Engineer: The target is a type II toxin-antitoxin system PemK/MazF family toxin from Brevibacillus.

Target sequence: MTYEQGSIVLLPFPFSDLEGMEKRPALVLSNADSQEKTGRFICMMITSAMPVNEYDIVIQNWEAAGLLKPSVAKVNRVFTINQELVIKVLGKLEHSDFYTIFQAFFRLFQERSTKSQE

Starting binder: MPVSEELREILETLVDLLPYLFKKELEKNPKKIEKIIKKMDKFIEEFKKILKRFGLEDLIVKLEKRAKEVKEKARQ

In silico complex, binder last:
Amino acid sequence: MTYEQGSIVLLPFPFSDLEGMEKRPALVLSNADSQEKTGRFICMMITSAMPVNEYDIVIQNWEAAGLLKPSVAKVNRVFTINQELVIKVLGKLEHSDFYTIFQAFFRLFQERSTKSQE
Amino acid sequence: MPVSEELREILETLVDLLPYLFKKELEKNPKKIEKIIKKMDKFIEEFKKILKRFGLEDLIVKLEKRAKEVKEKARQ
Repeated sequence: MTYEQGSIVLLPFPFSDLEGMEKRPALVLSNADSQEKTGRFICMMITSAMPVNEYDIVIQNWEAAGLLKPSVAKVNRVFTINQELVIKVLGKLEHSDFYTIFQAFFRLFQERSTKSQE
Repeated sequence: MPVSEELREILETLVDLLPYLFKKELEKNPKKIEKIIKKMDKFIEEFKKILKRFGLEDLIVKLEKRAKEVKEKARQ
């Protein structure tokens, strides 16, 4: 089963040294063709914690996206996960939020001399 | 040195996201087509620099193809 780009899915996250699982939302980034060919998708962590830096992007339309509380996309917390681990689809990110997150994610790969400490 | 398979997959995901996001923006703002295309072209130029730095020339070709498709459809 494939998941649409921009979807928010609920994933199990095992705790270190625990057998219990925490369930956390994640934003689907990769397209359906990639998912069909690999059985995996690339996603970005979503958390309810307060943003810490410019790579923590506040989701403005979190309720419309199916999130239960104000949430942040952590654009530097990206990972690959097996499609079979998806618990359910929570909703889909509004375009304006996804675009903002895309811009921040893109900036991770740009060289920036004025913001680097050398 | 070649990039890791994971980094390549991530960068290819960015290449695939471009048509999705700009297609949506063009749908929402059909009267601003040339302004939106200019914004997309700016992303493409920066993205080519990134892809070239990692030696991913095949992804540059894919990026250019996807961008051309978006522009052609928008200008119909």

Analyst: All structures and binding changes here are computational predictions, not measurements.

Engineer: The first mutant changes the binder's leucine 17 to tyrosine. This first-helix leucine rests on target Phe98 and Phe102.

Analyst: The calculation strongly disfavors it and finds no reliable pose. Tyrosine may be too bulky and polar for that hydrophobic site.

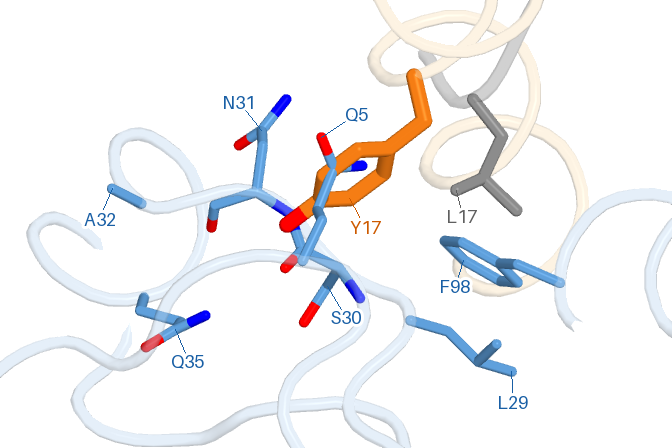
Leucine 17 to tyrosine, overlaid on the starting pose near target Leu29 and Phe98, with the old side chain gray, the new orange and the target blue. Throughout, dashed lines are the polar contacts of just the one model drawn; only those that persist from model to model count as bonds in the text.

Engineer: What about aspartate 16 to arginine? The aspartate hydrogen-bonds to target Asn31.

Analyst: That is computed to be very unfavorable, leaving the pose uncertain. A long, positive side chain probably cannot reproduce the short carboxylate's bond.

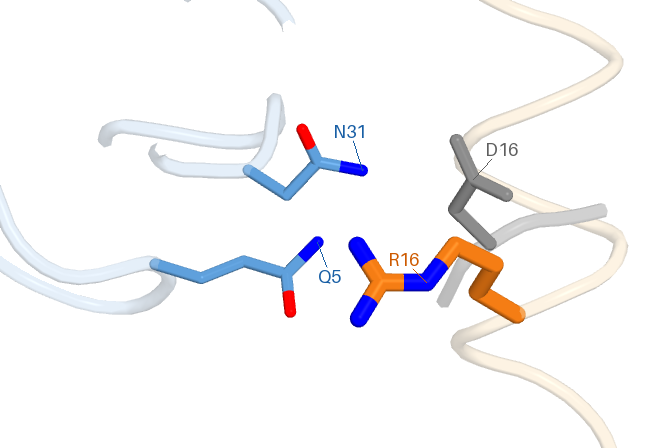
Aspartate 16 to arginine, beside target Gln5 and Asn31.

Engineer: And leucine 21 to isoleucine, which starts against target Phe98 and Phe102?

Analyst: It is predicted to stabilize the complex greatly and becomes the baseline. Ile21 keeps those contacts and adds target Tyr99, while binder Leu18 now meets Phe102. Branching nearer the backbone seems to suit this aromatic surface.

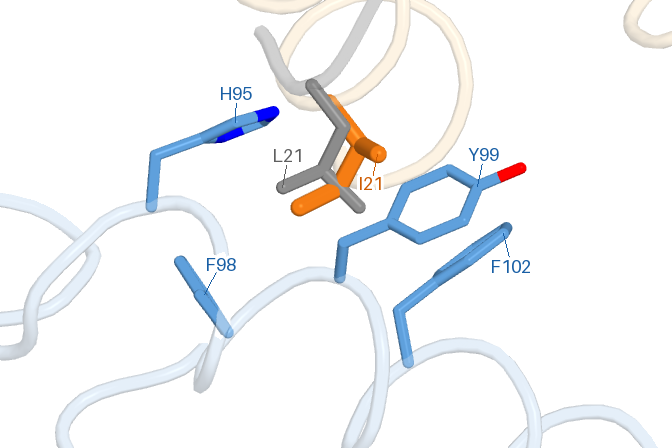
Leucine 21 to isoleucine, with target Phe98, Tyr99 and Phe102.

Engineer: Next is leucine 11 to tryptophan. The leucine lies against target Phe109.

Analyst: The calculation heavily disfavors it, and no dependable pose emerges. There may be too little room for a large ring.

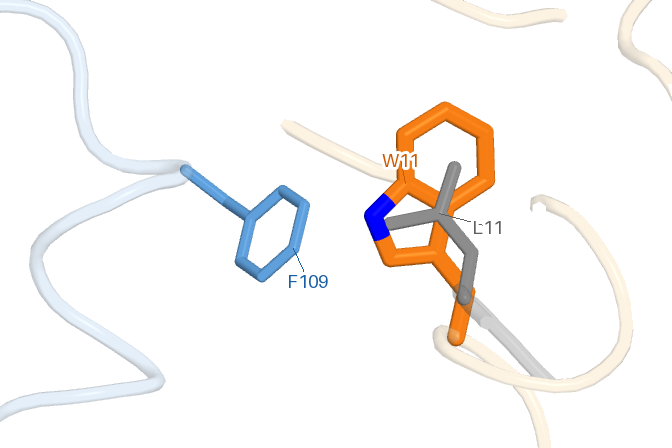
Leucine 11 to tryptophan, beside target Phe109.

Engineer: Take leucine 7 to tyrosine with leucine 14 to tyrosine. Leu7 grazes target Phe109, while Leu14 sits among Phe102, Phe105, Phe106 and Phe109.

Analyst: Together they are predicted to destabilize the complex severely, with no trustworthy pose. Crowding at the enclosed position 14 is plausible, but the replacements aren't separated.

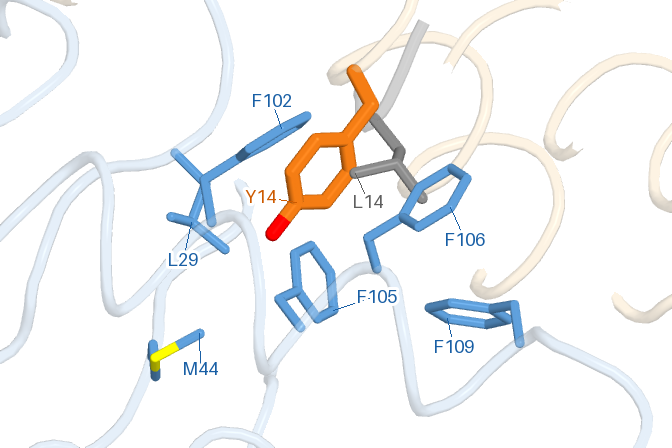
Leucine 14 to tyrosine, overlaid on the baseline pose among target Phe102, Phe105, Phe106 and Phe109.

Engineer: How about glutamate 25 to isoleucine? The glutamate only brushes target His95 and Tyr99.

Analyst: It is computed to be highly unfavorable, and the binder has no clear placement. Such light contacts don't explain that, though this edge may prefer a polar residue.

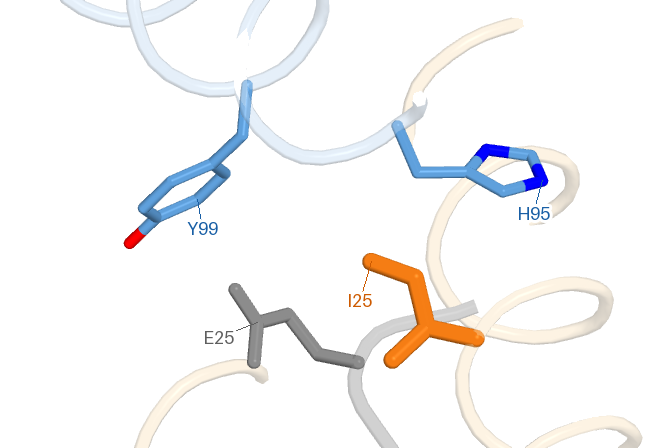
Glutamate 25 to isoleucine, near target His95 and Tyr99.

Engineer: In the second helix, consider lysine 39 to glutamate with phenylalanine 47 to methionine. Lys39 skims target Tyr99, and Phe47 leans on Phe106.

Analyst: The calculation strongly favors the pair, which joins Ile21 in the baseline. Both positions keep their contacts, and binder Thr13 loses target Ser30, so the contacts don't explain the gain. Flexible methionine might fit better, or the charge reversal might help, but neither can be credited alone.

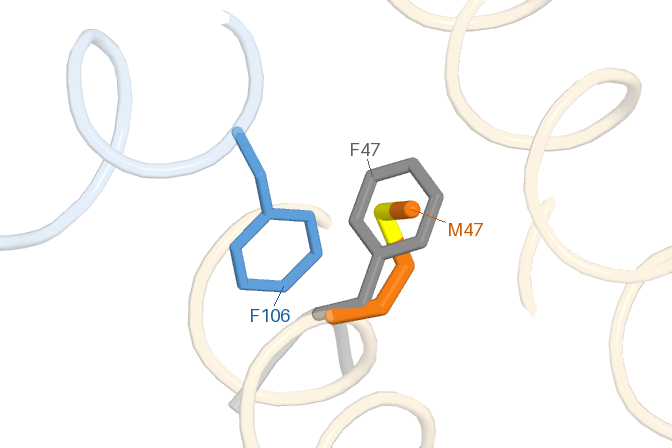
Phenylalanine 47 to methionine, against target Phe106.

Engineer: What of leucine 7 to methionine with tyrosine 20 to asparagine? Leu7 grazes target Phe109. Tyr20 touches Gln5 and Phe98 and hydrogen-bonds to Gln5's backbone.

Analyst: Predicted binding is about the same, so the baseline stays. Met7 settles onto Phe109. Asn20 loses Phe98 but hydrogen-bonds to Gln5, which binder Asp16 and Leu17 now contact too. These gains may offset the missing ring.

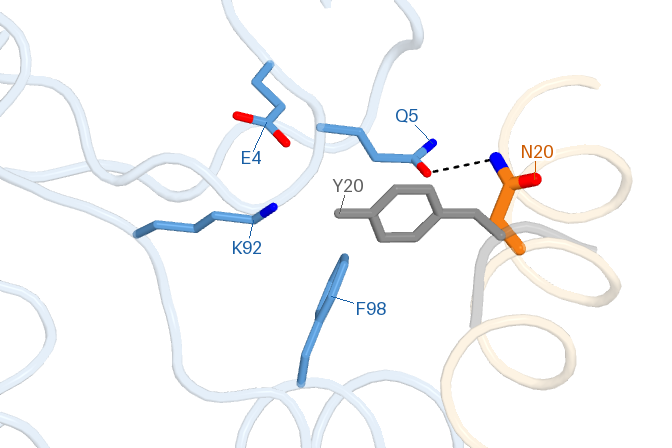
Tyrosine 20 to asparagine, near target Gln5 and Phe98.

Engineer: And phenylalanine 43 to leucine? That ring touches target Phe102 and Phe106.

Analyst: It is disfavored by the calculation. Leu43 keeps Phe106 but loses Phe102, although binder Thr13 regains target Ser30. Spanning those rings probably takes an aromatic side chain's reach.

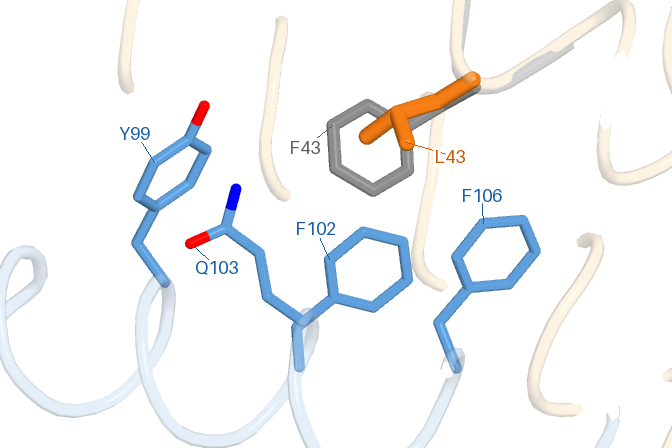
Phenylalanine 43 to leucine, with target Phe102 and Phe106.

Engineer: Now leucine 7 to methionine comes with lysine 35 to glutamate. Leu7 grazes target Phe109, and Lys35 has no lasting target contact.

Analyst: The pair is computed to be neutral and isn't kept. Met7 also just grazes Phe109, and Glu35 makes no persistent contact, so both positions look peripheral.

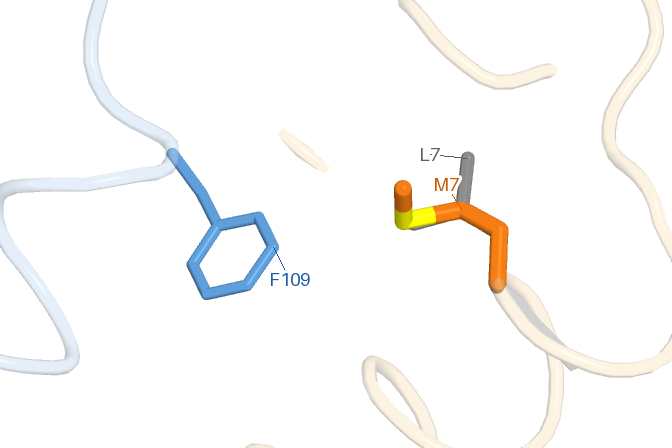
Leucine 7 to methionine, near target Phe109.

Engineer: What about isoleucine 37 to alanine, a second-helix position without a regular target partner?

Analyst: The calculation is indifferent, so the baseline stands. Ala37 also stays off the target, which likely explains the tolerance. Elsewhere, binder Glu25 comes to rest on target His95.

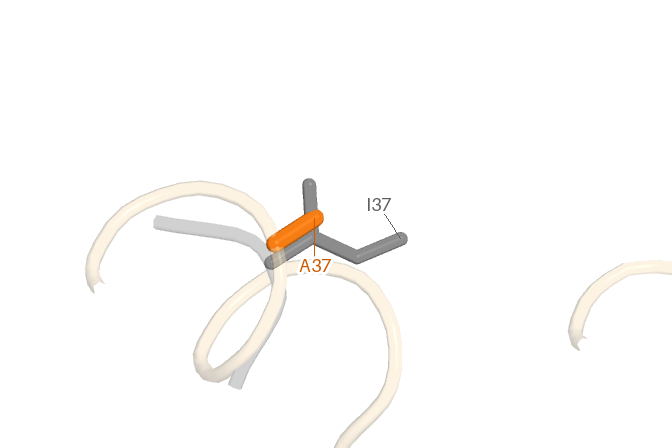
Isoleucine 37 to alanine, with no target residue close enough to draw.

Engineer: Consider aspartate 16 to leucine with glutamate 46 to tryptophan. Asp16 bonds to target Asn31, and Glu46 lies on Phe106.

Analyst: This mutant is predicted to destabilize the complex sharply, with no convincing pose. Leucine's side chain cannot hydrogen-bond, and tryptophan adds bulk. Either could be responsible.

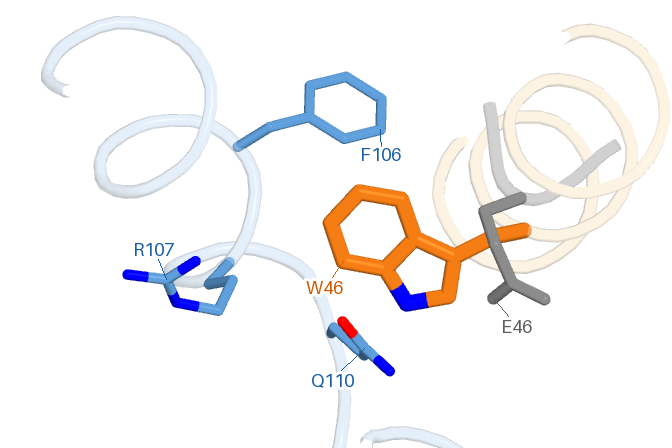
Glutamate 46 to tryptophan, near target Phe106, Arg107 and Gln110.

Engineer: And aspartate 16 to tyrosine with leucine 17 to tyrosine? Asp16 has its bond to target Asn31, while Leu17 now touches Leu29, Phe98, Phe102 and Phe105.

Analyst: They are strongly disfavored by the calculation, and the pose is unresolved. Tyr17 alone was damaging in the starting binder, so crowding there may be enough, whatever Tyr16 does.

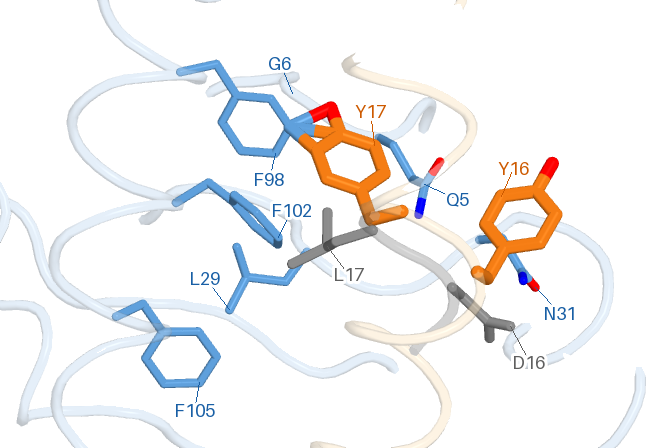
Aspartate 16 and leucine 17 to tyrosine, near target Leu29, Asn31, Phe98 and Phe102.

Engineer: Next come isoleucine 10 to leucine and glutamate 46 to asparagine. Ile10 contacts target Phe105 and Phe109, and Glu46 contacts Phe106.

Analyst: The combination is computed to be unfavorable. Leu10 trades Phe105 for target Val78, Asn46 keeps Phe106, and binder Leu7 presses closer to Phe109. Binder Glu9 exchanges its salt bridge to target Arg40 for a hydrogen bond to Thr80. The lost ring contact and charge pair may outweigh the gains.

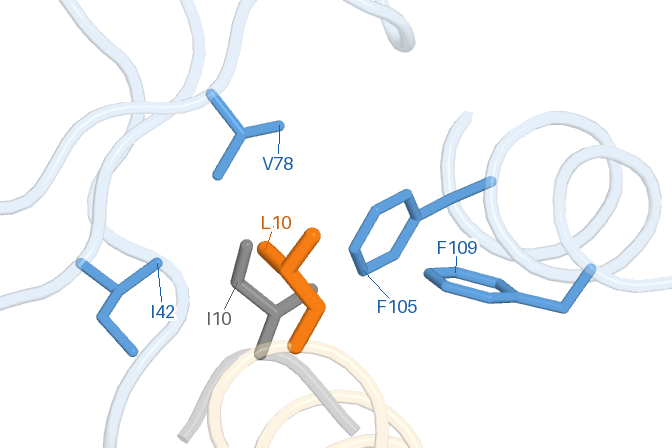
Isoleucine 10 to leucine, among target Val78, Phe105 and Phe109.

Engineer: How about leucine 11 to phenylalanine with leucine 14 to valine? Both leucines touch target Phe109, and Leu14 also meets Phe102, Phe105 and Phe106.

Analyst: The calculation disfavors this by a wide margin. Phe11 keeps Phe109, but Val14 reaches only Phe105 and Phe106. Binder Leu17 loses Phe105 and Ile50 loses Phe106, though Thr13 picks up target Ser30. Valine may underfill the site, and the ring at 11 may also disturb the fit.

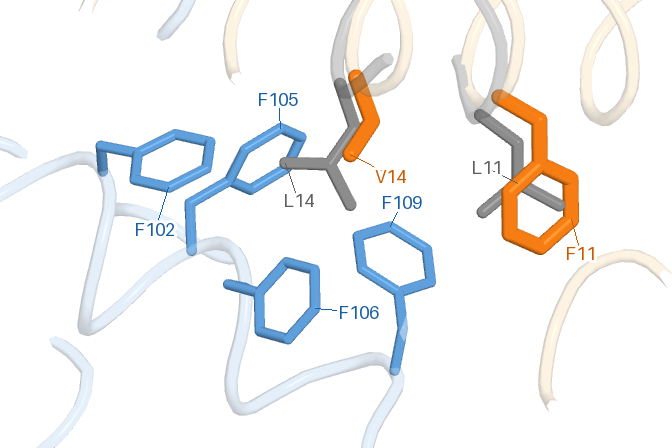
Leucine 11 to phenylalanine and leucine 14 to valine, with target Phe102, Phe105, Phe106 and Phe109.

Engineer: What about isoleucine 21 to glutamine, against target Phe98, Tyr99 and Phe102?

Analyst: It is predicted to destabilize the complex greatly, leaving no credible pose. A polar amide would probably give up water without finding good partners among those rings.

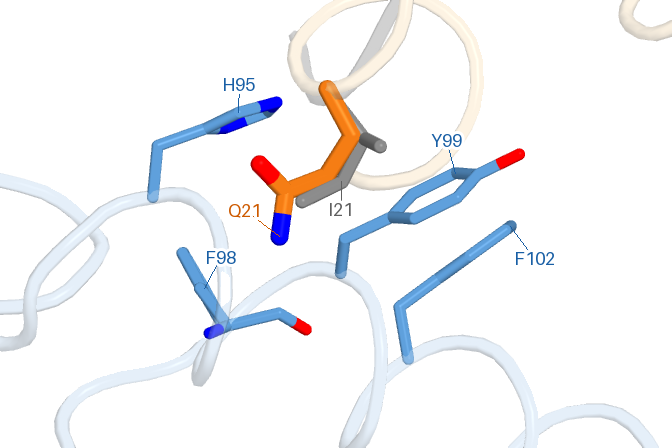
Isoleucine 21 to glutamine, overlaid on the baseline pose near target Phe98, Tyr99 and Phe102.

Engineer: Take phenylalanine 22 to tyrosine with phenylalanine 43 to tyrosine. Phe22 rests on target Tyr99, and Phe43 on Phe102 and Phe106.

Analyst: The calculation sees little difference, so neither is adopted. Both rings keep their partners. Tyr43 adds a hydrogen bond to target Gln103, while binder Ile50 loses Gln110. Preserving the rings seems to matter more than adding hydroxyls.

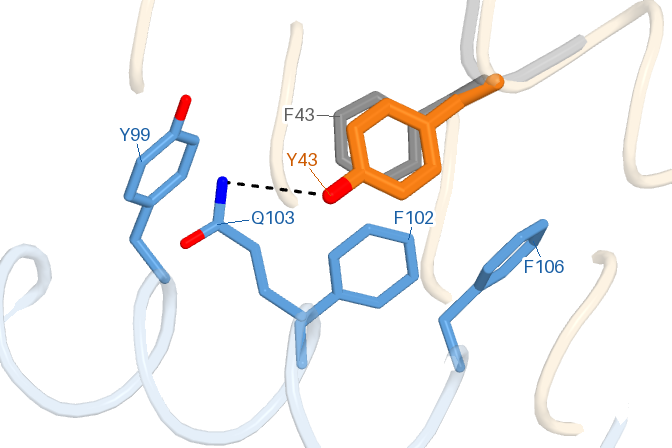
Phenylalanine 43 to tyrosine, with target Phe102, Gln103 and Phe106.

Engineer: And leucine 17 to threonine with lysine 28 to threonine? Leu17 touches target Leu29, Phe98, Phe102 and Phe105, and Lys28 lies against His95.

Analyst: That is computed to be very unfavorable. Thr17 hydrogen-bonds to target Gln5 but loses Leu29 and Phe105, and Thr28 leaves His95. Binder Leu14 also loses Phe106 and Tyr20 loses Phe98, while Thr13 gains Ser30. The shorter side chains probably loosen the packing, though their effects can't be separated.

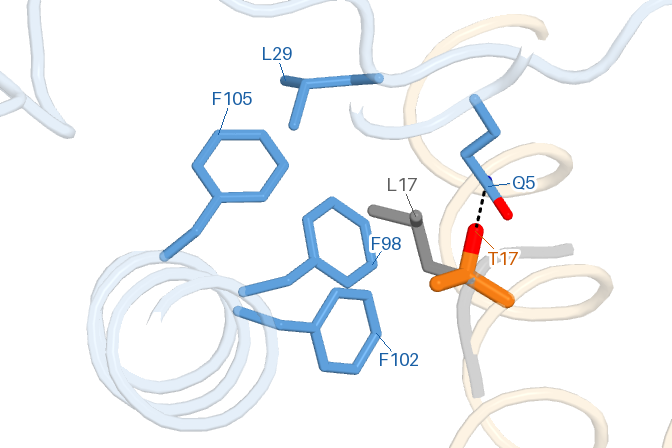
Leucine 17 to threonine, near target Gln5, Leu29, Phe98, Phe102 and Phe105.

Engineer: Which design comes out best?

Analyst: The one carrying leucine 21 to isoleucine, lysine 39 to glutamate and phenylalanine 47 to methionine. The calculation strongly favors it over the start and is confident in its interface.

Final binder: MPVSEELREILETLVDLLPYIFKKELEKNPKKIEKIIKEMDKFIEEMKKILKRFGLEDLIVKLEKRAKEVKEKARQ

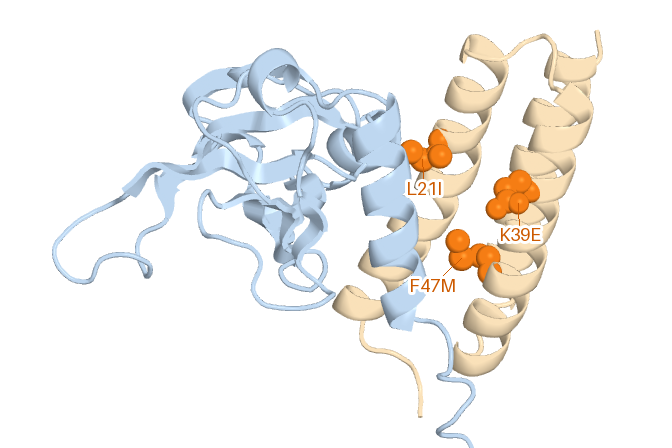
The final complex, with the target pale blue, the binder pale orange and the replaced side chains as orange spheres.

Engineer: So what does this target want from a binder?

Analyst: The predictions favor close hydrophobic packing along the target helix bearing Phe98, Tyr99, Phe102, Phe105, Phe106 and Phe109. The binder's first helix does best with medium aliphatic side chains: isoleucine at 10 and 21, and leucine at 11, 14 and 17. Its second helix covers Phe106 with an aromatic ring at 43, supported by Ile50 and Met47, the latter favored together with Glu39.

Around that core, the predictions favor keeping binder Asp16 by target Asn31, Glu25 by His95 and, more tentatively, Glu9 by Arg40. Binder positions 7, 20, 35 and 37 look more forgiving. Avoid large rings at 11 and 17, a polar residue at 21, and probably enlarging 14 or shortening 14 or 17, where the evidence comes from paired replacements.